# Reading a minibinder interface on a DUF1016 family protein

The target is a DUF1016 family protein from Bacteroidota, possibly just one domain of it.

Target sequence: MEKNATNVVLVSEIKTLIEQSKQQLAVVVNATMSELYWRIGKRINQELIHLESNEKYGKQIVATLWRQLESEYGSSFSEKNLRRMMQFAKVFPDEKIVVSMIRNLSWSHIKELLQLDKTNFRVAEYLTLLPPQEVL

The site is mostly helical. It runs from target Ile18 to Glu47 and includes a second stretch, Leu65 to Phe77, which ends in a loop. The binder has 81 residues and three helices.

Starting binder: DVEEKLIAFIVRYLEKVEDILETVSSSSDLVEKIKEVSKEAAKEFAEIEKEDGDTEVVRDWKEDFKEILAKINKILKDLAL

The predicted pose of the binder on its target:
Amino acid sequence: MEKNATNVVLVSEIKTLIEQSKQQLAVVVNATMSELYWRIGKRINQELIHLESNEKYGKQIVATLWRQLESEYGSSFSEKNLRRMMQFAKVFPDEKIVVSMIRNLSWSHIKELLQLDKTNFRVAEYLTLLPPQEVL
Amino acid sequence: DVEEKLIAFIVRYLEKVEDILETVSSSSDLVEKIKEVSKEAAKEFAEIEKEDGDTEVVRDWKEDFKEILAKINKILKDLAL
């Protein structure tokens, strides 16, 4: 111990407050990005509904959008990530459920959920009721 | 499409904030860098608004973007203490 026990406790408390604030900022950023990804996926899916069952034309729209967005805004708009945004909005069309998920899960966890079989929507619903993964 | 462009712009801004969070360990440097990126993003949004016009869609996203900036700035005040 460099000094008395009171100084050690105060330094530890200040470090904890700083880390909590950094974590809170990361949560806000991640939640906001996940919501925006959901909105992008919803928008693209709405465009494709107008095209009905034209799969080839739908793939052309996604590819064109992917090239434009990725070129200007970076790898977050890769074709793979855009398809995950579309899947996210298709699997979870109810905004209330999405808001709950975003509060409890990171985009990385949401991506893992989307890799599960669609018939396991009940599993995804239960995951919104669990505490953050880091706690466990 | 203007809406998708605005969303993609905001995502790019948030990625810059996330990168700063991952690479900068000093609280004071983190606050300074995020404030700088936020200020530049506000200027860039104003340029998009100028080019694409003052439509209802642009006004709605301006308010959403302001709300995002306000949330981040509130947390930055805690870090500055």

Nothing here is measured in a lab: every structure and outcome is a computed prediction. All mutations are in the binder, and each mutant is built from and compared with the working design, the best one so far.

## Glutamate 18 to valine, serine 27 to tyrosine

What happens when two polar residues become more hydrophobic?

Prediction: The mutant comes out far behind. Originally, Glu18 grazes target Val29 and Met33, and Ser27 grazes target Ile18. The mutant cannot be placed reliably, and such light contacts do not explain why.

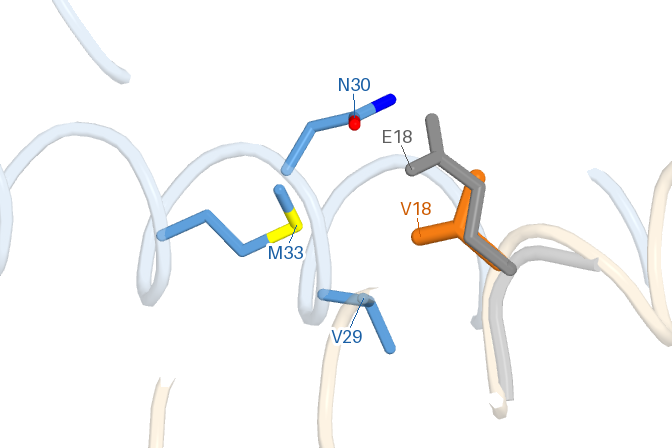
Glutamate 18 to valine near target Val29, Asn30 and Met33, with the old side chain gray, the new one orange and target residues blue. The close-ups each come from a single predicted structure, whose polar contacts are dashed; the text goes by what most predictions agree on, which may be fewer bonds.

## Valine 11 to alanine

How does a smaller side chain fare midway along helix 1?

Prediction: It falls behind. Val11 nestles against target Leu36, Tyr37 and Phe77. The mutant's placement is uncertain, but losing two methyl groups probably leaves this hydrophobic pocket underfilled.

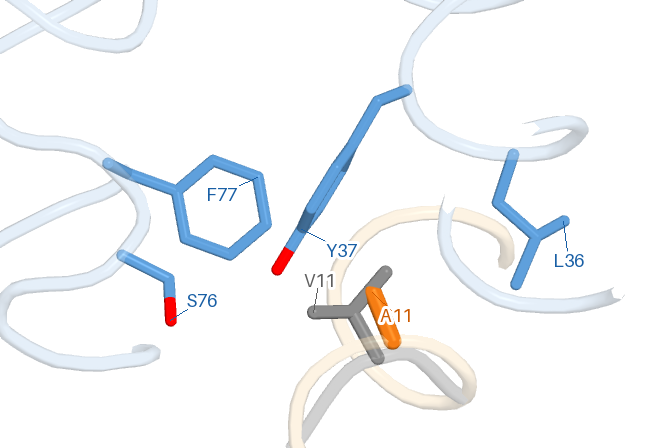
Valine 11 to alanine beside target Leu36, Tyr37, Ser76 and Phe77.

## Lysine 5 to aspartate, leucine 14 to glutamine, isoleucine 68 to arginine, leucine 76 to tyrosine

What comes of reversing a charge and adding polar groups?

Prediction: The mutant trails by a wide margin, with no dependable bound arrangement. In the working design, Leu14 lies against target Val29, Thr32 and Met33, and Ile68 against target Thr32. Lys5 and Leu76 only brush target Tyr73 and Leu25, respectively. Burying polar groups at 14 and 68 could be costly, though no mutation is isolated.

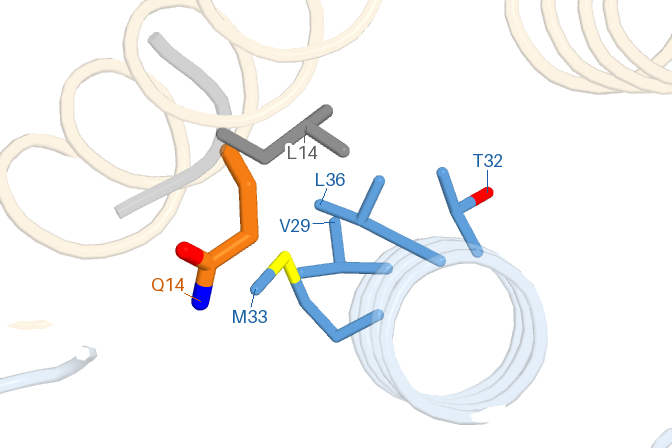
Leucine 14 to glutamine among target Val29, Thr32, Met33 and Leu36.

## Phenylalanine 9 to tryptophan

What does a larger aromatic ring do in helix 1?

Prediction: It puts the mutant far behind. Phe9 rests against target Tyr73, while the tryptophan version finds no trustworthy position on the target. The larger ring may not fit there.

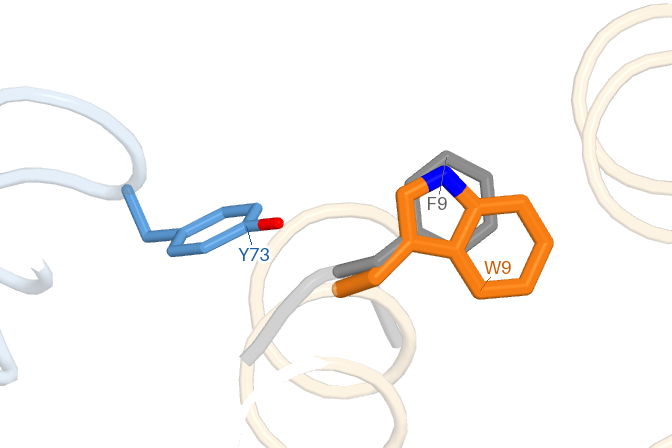
Phenylalanine 9 to tryptophan next to target Tyr73.

## Isoleucine 10 to leucine

Does it matter where a side chain branches?

Prediction: This mutant comes out behind. Both residues touch target Leu36, but distant binder Ile75 loses its contact with target Val28. The new shape may shift how the binder sits.

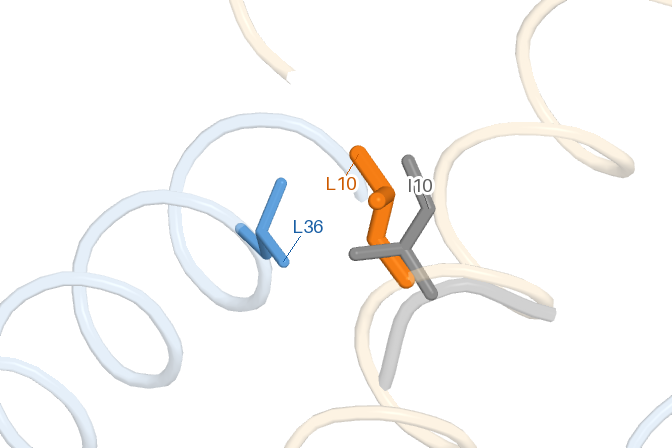
Isoleucine 10 to leucine next to target Leu36.

## Leucine 79 to isoleucine

What about the reverse exchange, near the end of helix 3?

Prediction: The mutant comes out ahead and becomes the working design. Leu79 meets target Ile18 and Ser21, whereas Ile79 meets target Ser21 and Lys22. Branching nearer the backbone may suit that surface, enough to offset the loss of the salt bridge between binder Asp64 and target Arg39.

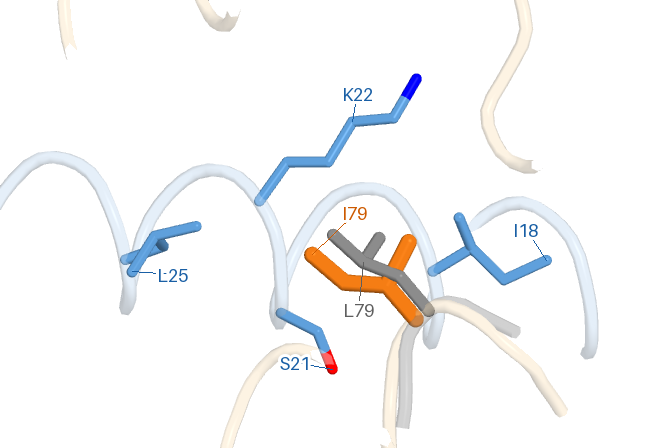
Leucine 79 to isoleucine near target Ile18, Ser21, Lys22 and Leu25.

## Alanine 8 to valine, glutamate 18 to tryptophan

How does helix 1 respond to extra hydrophobic bulk?

Prediction: The pair lands far behind. Val8 keeps alanine's partners, target Tyr73 and Phe77. Trp18 lies against target Ala26, Val29 and Asn30, where glutamate only skimmed the surface, and binder Leu30 loses target Lys22. Either larger residue might push the helix out of place.

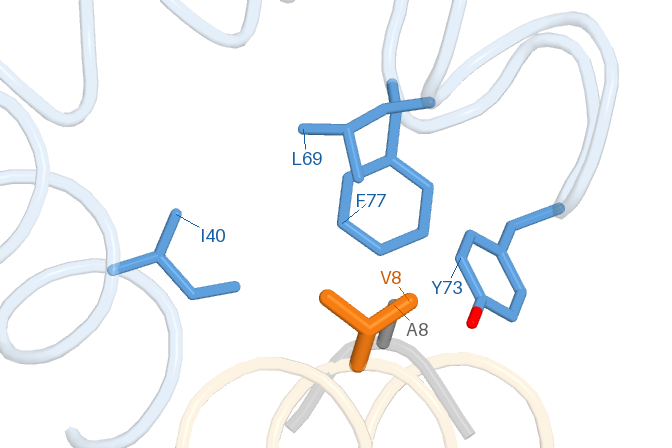
Alanine 8 to valine among target Ile40, Leu69, Tyr73 and Phe77.

## Lysine 5 to isoleucine, leucine 30 to glutamine

What if one position turns hydrophobic while another turns polar?

Prediction: The mutant comes out about level, so the working design stays. Ile5 makes fuller contact with target Tyr73 than lysine does. Gln30 replaces leucine's packing against target Lys22 with a hydrogen bond, while the backbone of binder Ser25 loses its bond to that lysine. Gains and losses may cancel.

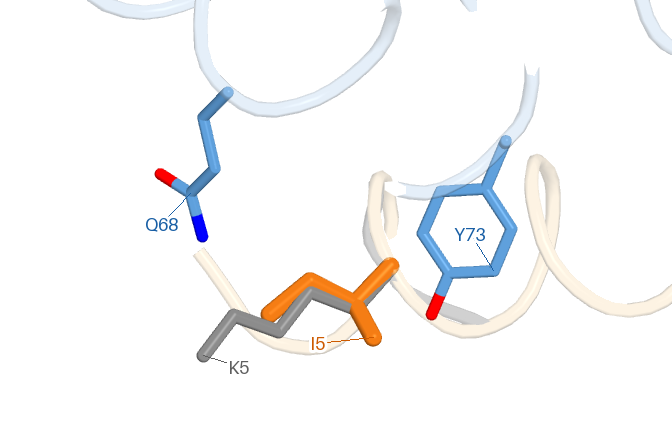
Lysine 5 to isoleucine near target Gln68 and Tyr73.

## Leucine 21 to isoleucine

How does a change of branching play out late in helix 1?

Prediction: It leaves the mutant behind. Both side chains touch target Leu25 and Ala26. Binder Asp64 regains target Arg39, but binder Leu30 loses target Lys22. Leucine's shape may seat this end of the binder better.

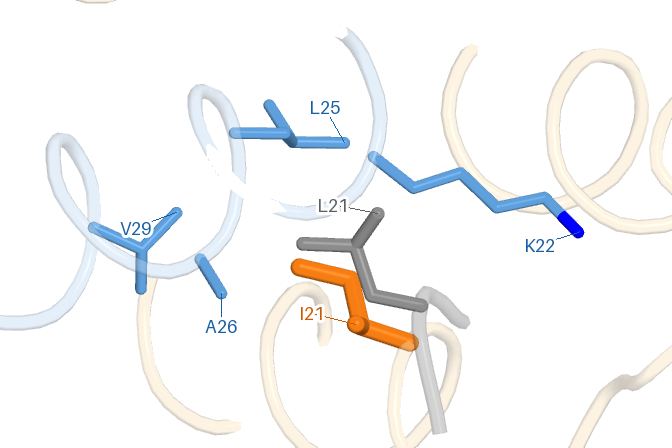
Leucine 21 to isoleucine near target Lys22, Leu25, Ala26 and Val29.

## Phenylalanine 9 to lysine, valine 11 to phenylalanine, serine 27 to tryptophan, isoleucine 79 to tryptophan

What follows from removing one aromatic residue and adding three?

Prediction: The mutant finishes far behind. Lys9 gives up phenylalanine's now light touch on target Tyr73. Phe11 keeps valine's partners and adds target Met33 and Ile40. Trp27 trades a hydrogen bond to target Lys22 for contact with target Ile18 and Ser21, and Trp79 exchanges target Lys22 for Leu25.

Although binder Asp64 regains target Arg39, binder Asp1, Ile7 and Ala8 lose target Arg43, Leu36 and Phe77, respectively. The added bulk may lever the start of helix 1 away.

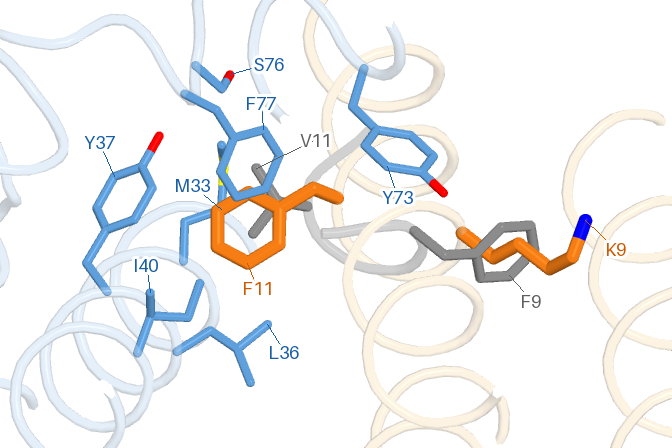
Valine 11 to phenylalanine and phenylalanine 9 to lysine near target Met33, Leu36, Tyr37, Ile40, Tyr73 and Phe77.

## Isoleucine 7 to methionine, aspartate 64 to glutamate

What does longer reach do when the chemistry stays similar?

Prediction: This mutant moves ahead, and both mutations enter the working design. Met7 keeps isoleucine's contacts with target Leu36 and Ile40 and adds Arg39. Glu64 forms a salt bridge to that same arginine, which Asp64 does not hold steadily. Flexible methionine and glutamate's extra carbon may both help, but their shares are unknown.

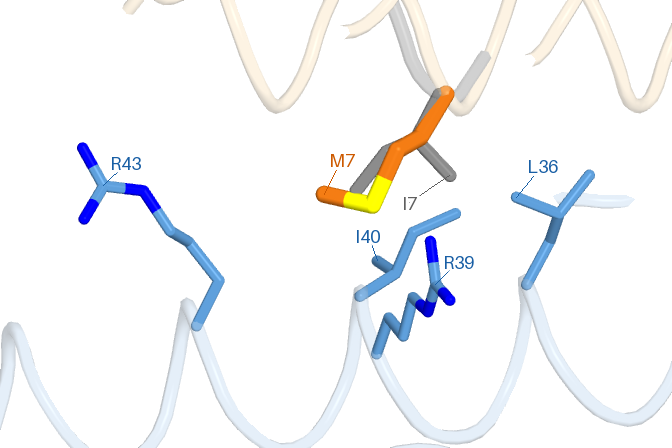
Isoleucine 7 to methionine beside target Leu36, Arg39, Ile40 and Arg43.

## Aspartate 78 to valine

What happens when a charge near the binder's tail turns hydrophobic?

Prediction: The two designs run about even, and the mutation is not kept. Asp78 just reaches target Ser21, while Val78 settles against target Leu17 and Ser21. Binder Ile75 loses target Val28, perhaps offsetting the new packing.

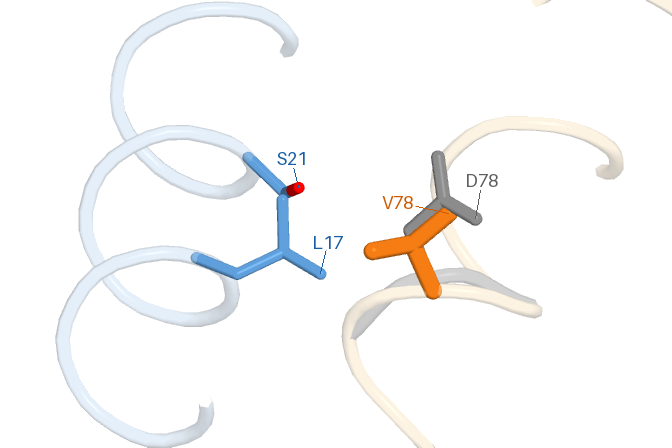
Aspartate 78 to valine near target Leu17 and Ser21.

## Aspartate 1 to glycine, valine 11 to phenylalanine, glutamate 64 to glutamine, isoleucine 79 to glutamine

How does the binder fare with two acids removed and two hydrophobic residues replaced?

Prediction: It drops far behind, and its placement is unreliable. The mutations remove the charges that pair Asp1 with target Arg43 and Glu64 with target Arg39. They also enlarge the residue facing target Leu36, Tyr37 and Phe77, and make the one beside target Ser21 and Lys22 polar. Any of these could contribute.

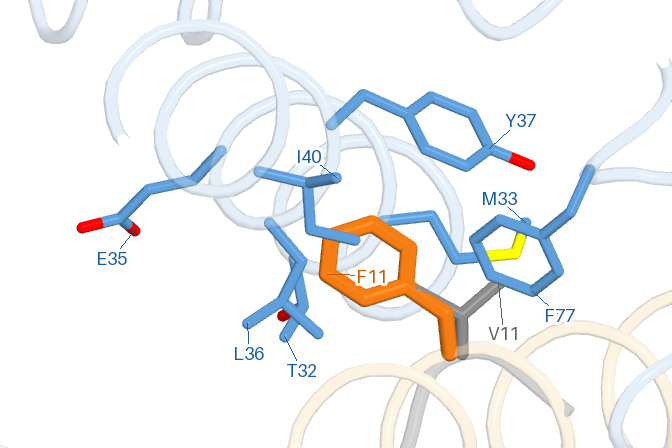
Valine 11 to phenylalanine, laid onto the earlier design's pose, near target Met33, Leu36, Tyr37, Ile40 and Phe77.

## Lysine 5 to aspartate, arginine 12 to glycine, isoleucine 48 to lysine, valine 58 to methionine

What comes of rearranging charges, with changes in all three helices?

Prediction: The mutant pulls ahead, and all four mutations are carried forward. Where Lys5 only brushes target Tyr73, Asp5 lies against it and forms a hydrogen bond, despite the like charge of nearby target Glu72. Lys48 also bonds to that tyrosine, whereas Ile48 has no lasting target contact.

Gly12 gives up arginine's bond to the backbone of target Glu72 and most of its contact with Tyr73. Position 58 stays clear of the target, and binder Glu15 gains a bond to target Ser75. The new polar contacts may explain the advance, but none is tested alone, and Asp5 also appears in an earlier mutant that falls far behind.

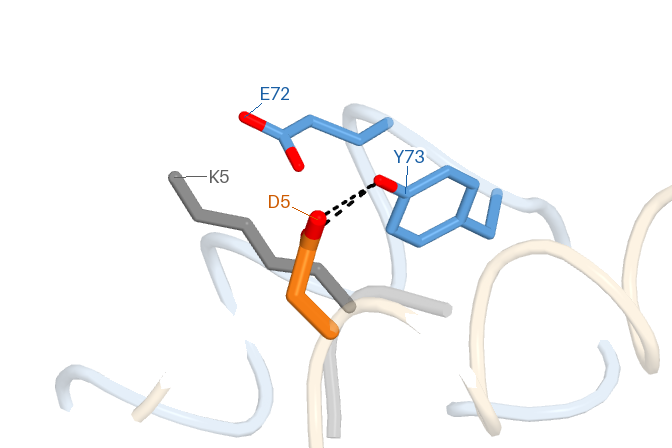
Lysine 5 to aspartate beside target Glu72 and Tyr73.

## Methionine 7 to leucine

How does a branched side chain compare with an unbranched one?

Prediction: Leucine comes out behind. It retains target Arg39 and Ile40 but loses Leu36, which both methionine and isoleucine can touch. Spanning this patch seems to depend on shape as well as hydrophobicity.

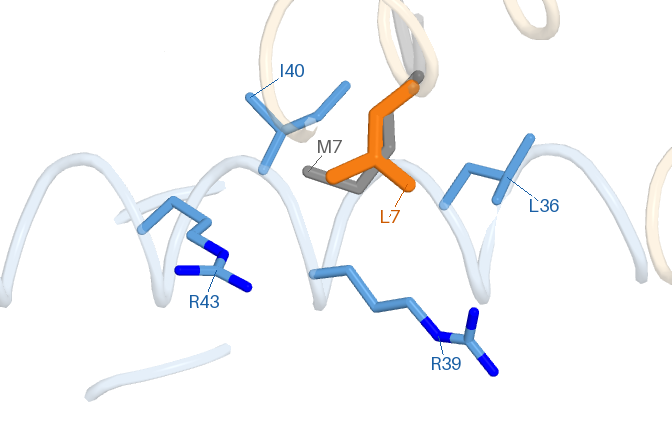
Methionine 7 to leucine beside target Leu36, Arg39, Ile40 and Arg43.

## Valine 11 to alanine, leucine 21 to isoleucine

What do these two mutations do together in the present working design?

Prediction: The combination falls behind, as each does alone. Ala11 touches target Leu36 and Tyr37 but no longer Phe77, consistent with an underfilled pocket. Ile21 keeps target Leu25 and Ala26. Binder Glu18 gains a hydrogen bond to target Asn30, while binder Glu15 loses its bond to target Ser75.

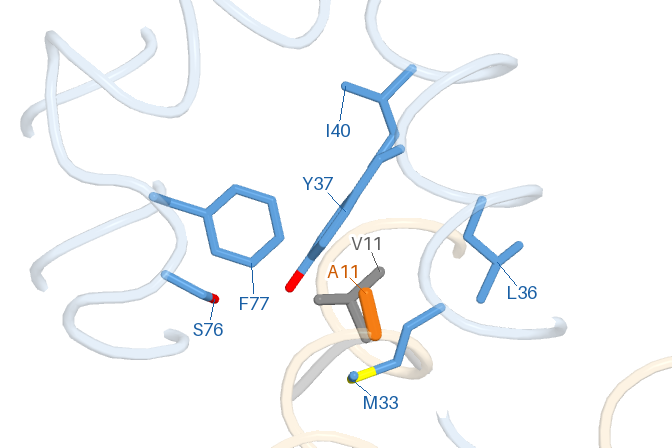
Valine 11 to alanine among target Met33, Leu36, Tyr37, Ile40, Ser76 and Phe77.

## Aspartate 5 to tryptophan, alanine 8 to valine, lysine 48 to tyrosine, isoleucine 68 to threonine

What results from three bulkier side chains and one smaller, polar one?

Prediction: The mutant ends up far behind, without a credible bound arrangement. It replaces Asp5 and Lys48, both bonded to target Tyr73, and enlarges Ala8, which sits against target Leu69, Tyr73 and Phe77. It also trims Ile68 beside target Thr32. Crowding around the tyrosine is a plausible but untested cause.

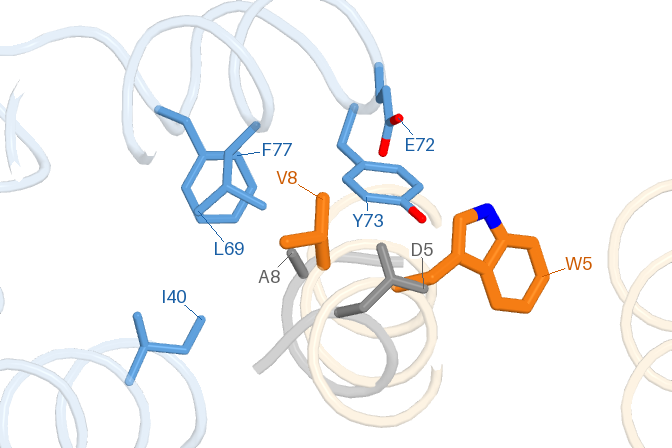
Alanine 8 to valine and aspartate 5 to tryptophan, laid onto the earlier design's pose, near target Ile40, Leu69, Glu72, Tyr73 and Phe77.

## What this target wants from a binder

The best design carries Asp5, Met7, Gly12, Lys48, Met58, Glu64 and Ile79. It comes out far ahead of the start in the prediction, with a confidently modelled interface.

Final binder: DVEEDLMAFIVGYLEKVEDILETVSSSSDLVEKIKEVSKEAAKEFAEKEKEDGDTEVMRDWKEEFKEILAKINKILKDIAL

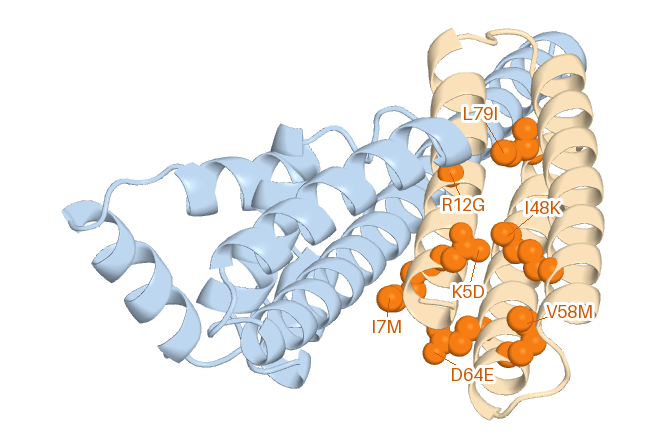
The final complex, with the target pale blue, the binder pale orange and side chains that differ from the start as orange spheres.

The predictions favor a closely fitted hydrophobic face on helix 1. Binder Met7, Ile10 and Val11 gather around target Leu36, with valine also reaching target Tyr37 and Phe77. Binder Ala8 and Phe9 meet target Tyr73, while binder Leu14 and Leu21 cover target Leu25 through Met33. Helix 3 adds Trp61, Ile68, Ile72, Ile75 and Ile79, with isoleucine preferred over leucine at 79.

Around that face, the favored design places acids at binder positions 1 and 3 for target Arg43, and glutamate at 64 for target Arg39. Binder Asp5 and Lys48 hydrogen-bond to target Tyr73, and binder Glu15 to target Ser75 and Ser76.

The predictions argue against alanine at binder position 11, tryptophan at 9, leucine at 7 or 10, and isoleucine at 21. Valine at 8, phenylalanine at 11, hydrophobic residues at 18 and aromatics at 27 are also suspect, though they appear only in combinations. Overall, the predictions favor side chains of the right shape and reach over added bulk.